# Mutating a minibinder against an ECF sigma factor

The surface this binder covers is largely helical, with exposed hydrophobic side chains set among charged and polar ones. It belongs to an RNA polymerase sigma-70 factor of the ECF subfamily, from Prolixibacteraceae. Every structure and outcome here is computed, and none is measured.

Target: MNFKLTKTIPNTALQTEKQFESVFREYFVRLCCFADRYTNNAEESKEVVQDVFLKVWNKRDLLPLDDDLKFYLFRSVKNACLNMLQHKRVVDKFQSVLYLLYAANEKDNMVVQSLEAAELQDEINAAIAGLPSECRRIFLLSRESGLKYAEIAEELNISVKTVETQMSRALSCLRSSLKDYL

Starting binder: SLEEEVERALEEIDNLDLSLLDKFKKAAEYFARKMYEAIKSGDYDRGDRLYDLFMKYVLKYRVRKVLEPPEQ

Predicted starting complex, target first:
């Protein structure tokens, strides 16, 4: 863009405003189209570009009025768009937090709908499935069926001591499998 | 700093007369509230760091729950 054609004796106040207006007219729509690739929202794109031009006006004495300005404009819009996307991701993460803060905490299970929670549940399920069959059965009777050790011993026709040993074995294996979360 | 605030809060929670499981729950709840405050003030970088801490203690709680000895 050729914002600067008259450099002999600049009238700084008048030429600065005319130079800014010329840059705005040349780049505004182009920058909005560029921003739309990130925002997928025409109104947000306009807001981002307008904020960038406010920065350009505030810093106009420090910025070049040549090809470096074009590079600065596109880089500034890209960075602003990426920052907006990051803010949106943080807000989306916060929605899982809201469920914990305001939905029912009465269950004491710390239920959070997130990718991290789903991945952990898959790892827990895999760790349980990887237990040796004898201790896995005892573990599931305790955790899924809610049986006390004496009840498990009676159900399986084994000693309470055997239940304790097998449960200790199960918990040891699970602790090893899930150690990164401890 | 956030790190100093976090360390102080975790020390306070650790000093409570609670089970480790309940301490993890309190820590997760604390970071959830702090994240809410950060988002409300527009500090999204701080909010993102607090989410990571929140999630850390949620996951610790859930794993500890799996490993908790059965009742009586």
């Amino acid at each position: 863009m050729n914002f600067k054609l008259t450099k002999t004796i600049p009238n700084t106040a008048l030429q600065t405003e005319k130079q800014f207006e010329s840059v705005f007219r040349e780049y505004f729509v182009r920058l909005c189209c560029f921003a739309d690739r990130y925002t997928n929202n025409a109104e947000e794109s306009k807001e981002v570009v307008q904020d960038v031009f406010l920065k350009v006006w505030n810093k106009r004495d420090l910025l070049p009025l040549d090809d470096d300005l074009k590079f600065y404009l596109f880089r500034s819009v890209k960075n602003a768009c990426l920052n907006m996307l990051q803010h949106k991701r943080v807000v989306d993460k916060f929605q899982s937090v809201l469920y914990l803060l305001y939905a029912a905490n009465e269950k004491d299970n710390m239920v959070v709908q997130s990718l991290e929670a789903a991945e952990l549940q898959d790892e827990i399920n895999a760790a349980i499935a990887g237990l040796p069959s004898e201790c896995r059965r005892i573990f599931l009777l305790s955790r899924e069926s809610g049986l006390k050790y004496a009840e498990i011993a009676e159900e399986l026709n084994i000693s309470v001591k055997t239940v304790e040993t097998q449960m200790s074995r199960a918990l040891s294996c699970l602790r090893s499998s899930l150690k990164d979360y401890l | 700093s956030l790190e100093e605030e976090v360390e102080r809060a975790l020390e306070e929670i650790d000093n409570l007369d609670l089970s480790l499981l309940d301490k993890f729950k309190k820590a997760a709840e604390y970071f959830a509230r702090k994240m809410y405050e950060a988002i409300k003030s527009g500090d999204y970088d701080r909010g993102d760091r607090l989410y990571d801490l929140f999630m850390k203690y949620v996951l610790k709680y859930r794993v500890r729950k799996v490993l908790e000895p059965p009742e009586q």

The binder has 72 residues, and every higher residue number below belongs to the target. Each mutant is compared with the template, the best design so far.

## R62I

Binder Arg62, in helix 3, rests on target Leu120 and hydrogen-bonds to Gln121. Is predicted binding diminished in R62I?

No, it is undiminished. Isoleucine keeps only the Leu120 contact, suggesting that the hydrogen bond is dispensable.

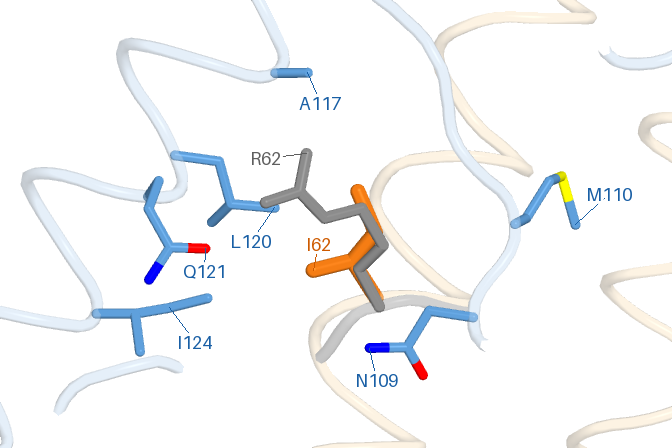
R62I near target Leu120 and Gln121, with the old side chain gray, the new one orange and target residues blue. These views use one predicted model apiece and draw its polar contacts as dashes; a bond that most other predictions lack is treated as absent in the text.

## M55E

Met55, in helix 3, lies against target Glu116. Is M55E a predicted improvement over the template?

No, it is a large step backward. The complex cannot be modelled with confidence. Placing a charge here may be costly, especially beside another carboxylate.

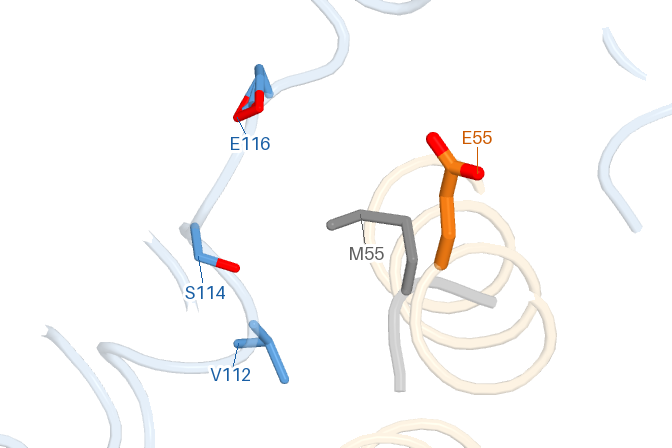
M55E with target Val112, Ser114 and Glu116.

## Y36V

Tyr36, in helix 2, touches target Phe94. Does Y36V weaken or strengthen the modelled grip?

It weakens it. Valine still reaches Phe94 but probably covers it less well than a ring does. Binder Tyr51 also loses its hydrogen bond to Glu116.

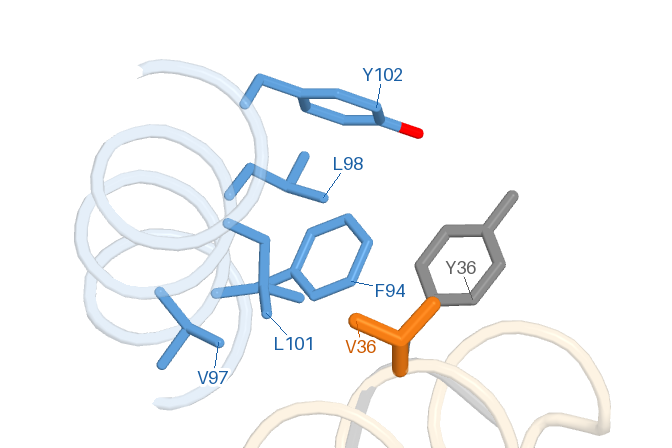
Y36V with target Phe94, Leu98 and Leu101.

## F54Y

Phe54, in helix 3, sits against target Val97 and Leu100. Is predicted binding diminished in F54Y?

Yes, greatly. Tyrosine keeps Val97 but trades Leu100 for Val112, and the Tyr51 bond to Glu116 disappears. The added hydroxyl probably fits poorly among these nonpolar groups.

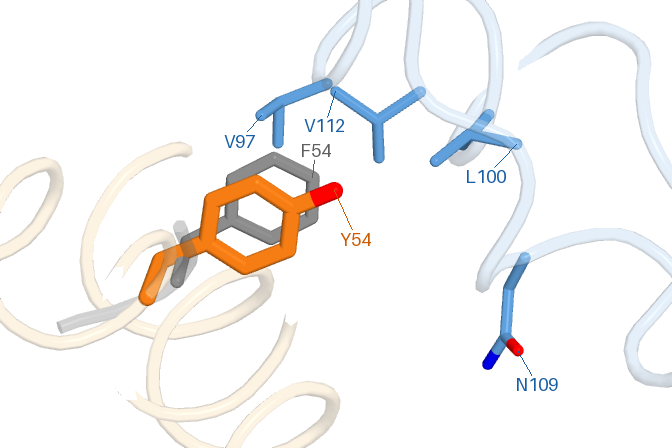
F54Y with target Val97, Leu100 and Val112.

## R62M

Arg62 contacts target Leu120 and donates a hydrogen bond to Gln121. Is R62M expected to improve on the template?

Yes, it is an improvement, and becomes the new template. Methionine lies across Ala117, Leu120 and Gln121, while binder Ala28 and Val58 pick up Met110. An unbranched, flexible hydrophobic chain seems to cover this patch better than arginine or the shorter isoleucine.

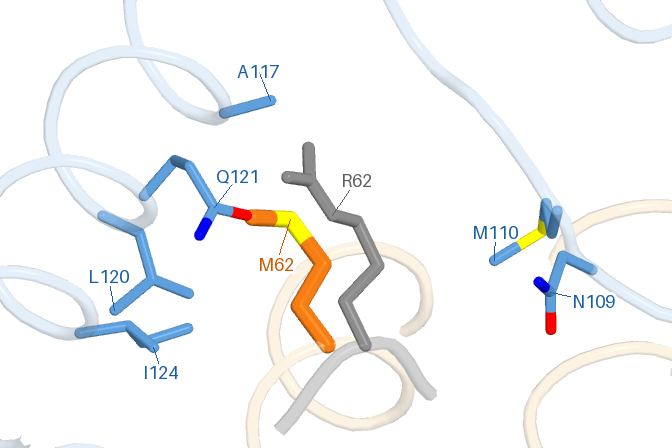
R62M with target Ala117, Leu120 and Gln121.

## L67Y

Leu67, late in helix 3, nestles against target Leu174, Arg175 and Leu182. Does L67Y loosen or tighten the predicted grip?

It loosens it sharply. Tyrosine has the same partners, but binder Tyr51 and Met55 lose their links to Glu116. A bulky, rigid ring may disturb how the helix sits.

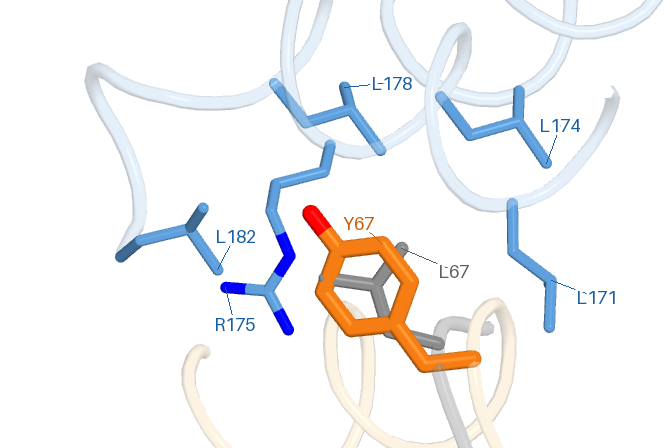
L67Y with target Leu174, Arg175 and Leu182.

## L67H

The template retains Leu67 against target Leu174, Arg175 and Leu182. Is computed binding diminished in L67H?

Yes, severely. The binder adopts a different pose, in which histidine has no stable partner. Together with the tyrosine mutant, this suggests that the site prefers an aliphatic side chain to a ring with polar atoms.

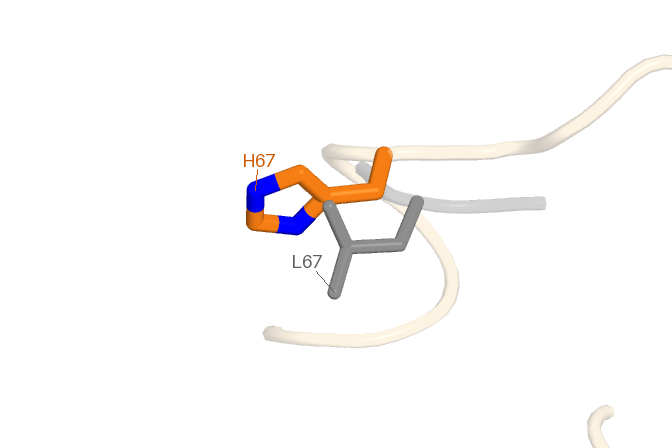
L67H, with the old binder laid onto the new pose and no target residue close enough to draw.

## D48E

Asp48, in helix 3, touches target Val90 and forms a salt bridge with Lys93. Is D48E a predicted improvement?

No, it is on par. Glutamate keeps both contacts and adds a hydrogen bond to Gln86, which may be worth little when water can fill the same role.

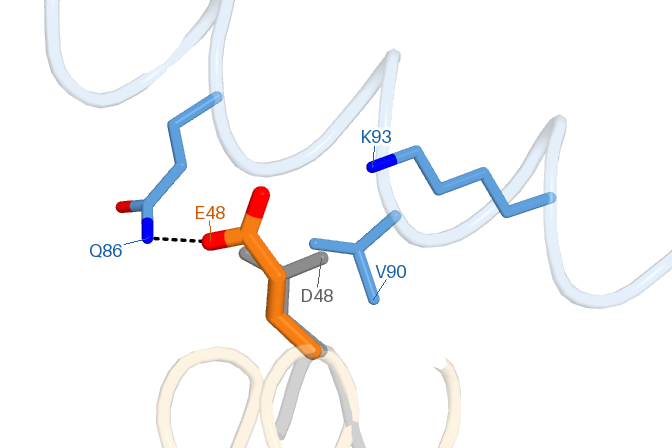
D48E with target Gln86, Val90 and Lys93.

## R64Q

Arg64, in helix 3, makes no lasting contact with the target in this template. Does R64Q weaken or strengthen the modelled grip?

Neither; the grip is essentially unchanged. Glutamine also finds no partner, so the charge here seems unimportant.

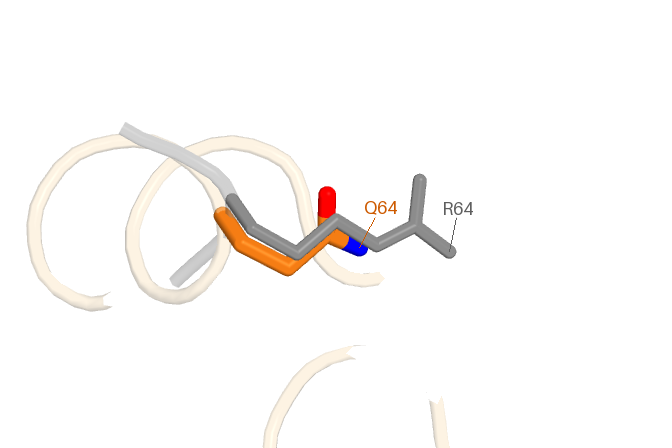
R64Q, with no target residue close enough to draw.

## M55R

Met55 rests on target Glu116. Is binding expected to diminish in M55R?

Yes, by a wide margin. Arginine touches Glu116 without forming a salt bridge, and helix 2 loses contacts with Met110 and Val97. Since both charges fare badly here, repulsion from Glu116 cannot be the whole story; the position probably needs an uncharged side chain.

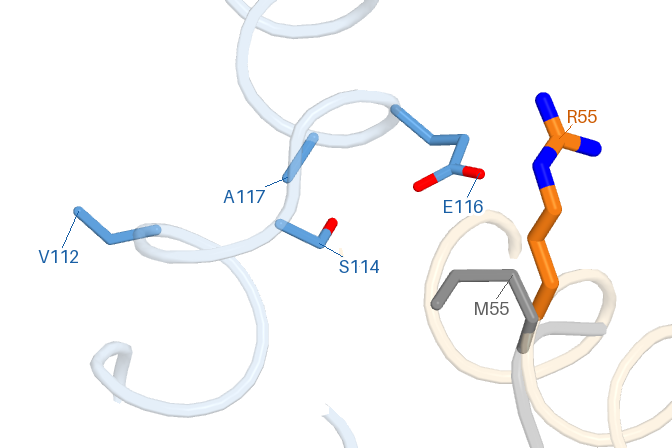
M55R with target Val112, Glu116 and Ala117.

## R33F

Arg33, in helix 2, only grazes target Leu101. Does R33F improve on the template in predicted binding?

No, it is level with it. Phenylalanine likewise just brushes Leu101, probably lying too far out to bury much surface.

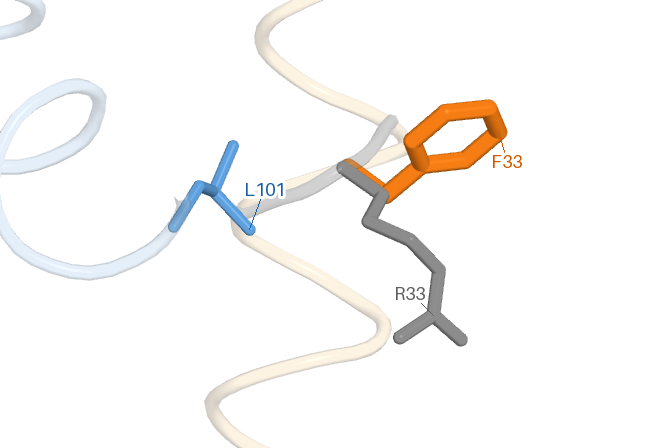
R33F with target Leu101.

## K65A

Lys65, in helix 3, hydrogen-bonds to target Asn109 and, through its backbone, to Arg143. Does K65A weaken or strengthen the computed grip?

It strengthens it, and the template now carries R62M/K65A. Alanine has no persistent target contact, but helix 2 finds different partners: Leu21 and Phe24 meet Ala104, and Phe24 replaces Lys25 and Ala28 on Met110. Removing the lysine may let the binder settle better, though the local contacts do not explain the gain.

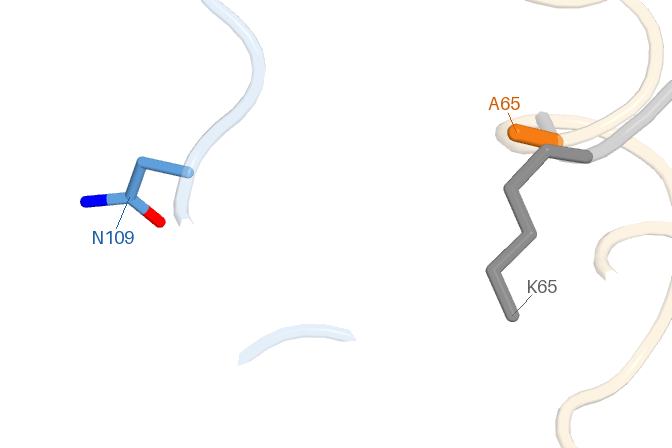
K65A with target Asn109.

## I39Y

Ile39, in helix 2, fits against target Val90, Val91 and Phe94. Is predicted binding diminished in I39Y?

Yes, greatly. Tyrosine gains a hydrogen bond to Lys93 but leaves Val91, and the new contacts of Leu21 and Phe24 vanish. The ring is probably too large for this hydrophobic patch.

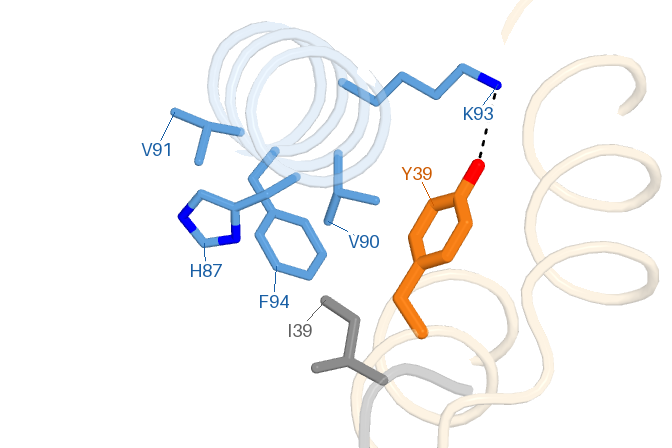
I39Y with target Val90, Val91, Lys93 and Phe94.

## K60R

Lys60, in helix 3, leans on target Leu182. Is K60R a modelled improvement over the template?

No, the two are comparable. Arginine makes the same contact, presumably because both residues offer a long hydrocarbon stem.

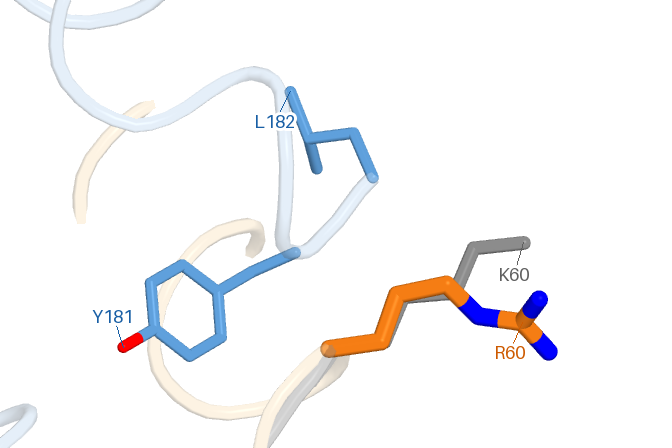
K60R with target Tyr181 and Leu182.

## D48E on the R62M/K65A template

Here the only contact of Asp48 is its salt bridge with target Lys93. Does D48E loosen or tighten the predicted grip?

Neither; it stays much the same. Glutamate pairs with both Arg89 and Lys93 and touches Val90. Either acid seems sufficient, perhaps because exposed salt bridges add little.

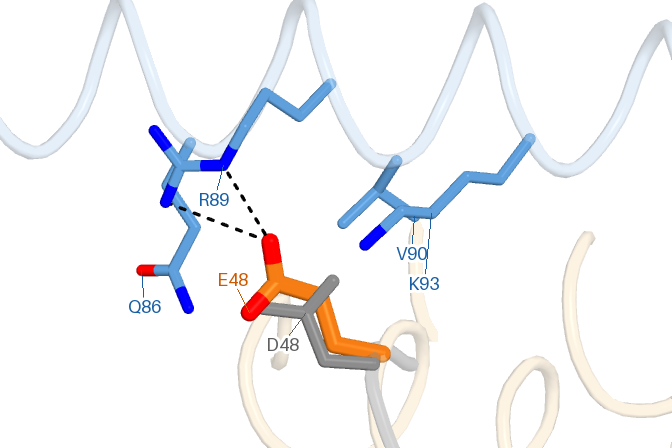
D48E with target Arg89, Val90 and Lys93.

## Y44H

Tyr44, early in helix 3, covers target Gln86, His87 and Val90. Is computed binding diminished in Y44H?

No, it holds steady. Histidine keeps all three partners and hydrogen-bonds to His87, suggesting that this partly polar edge accepts either ring.

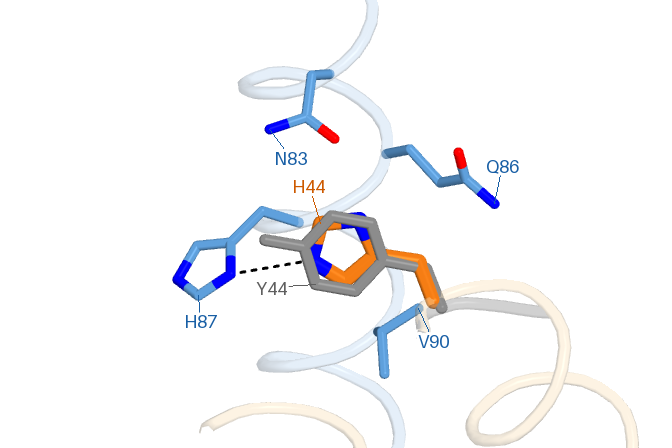
Y44H with target Gln86, His87 and Val90.

## The resulting design

The best design is R62M/K65A. It is predicted to bind far better than the starting binder, with a confidently modelled interface.

Final binder: SLEEEVERALEEIDNLDLSLLDKFKKAAEYFARKMYEAIKSGDYDRGDRLYDLFMKYVLKYMVRAVLEPPEQ

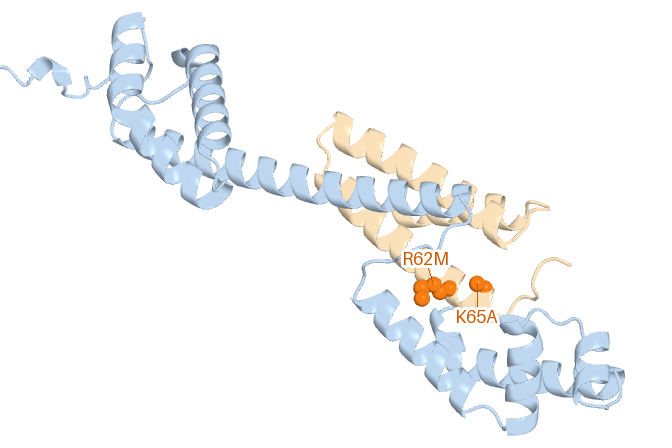
The whole final complex, with the target pale blue, the binder pale orange and the mutated side chains as orange spheres.

## What this target wants

The predictions favor hydrophobic coverage of two regions. Along the target helix running through Val90, Phe94 and Val97, they favor a compact isoleucine at binder position 39, a large ring at 36 and a phenylalanine at 54. Binder Met35 and Tyr51 extend this packing, while Leu21 and Phe24 reach Ala104.

In the second region, binder Leu59, Met62 and Val63 gather around target Leu120, Val66 meets Ile124, and Leu67 lies against Leu174 and Leu182. Flexible methionine is preferred at 62 and aliphatic leucine at 67. Alanine does better than lysine at 65, and uncharged methionine is favored at 55, although it has no stable contact in the final model.

Either acid serves at 48, opposite target Lys93, and positions 33, 44, 60 and 64 tolerate the mutations tried. The predictions argue against a charge at 55, valine at 36, tyrosine at 39, 54 or 67, and histidine at 67. An extra hydrogen bond or salt bridge is not, by itself, a reason to expect tighter binding.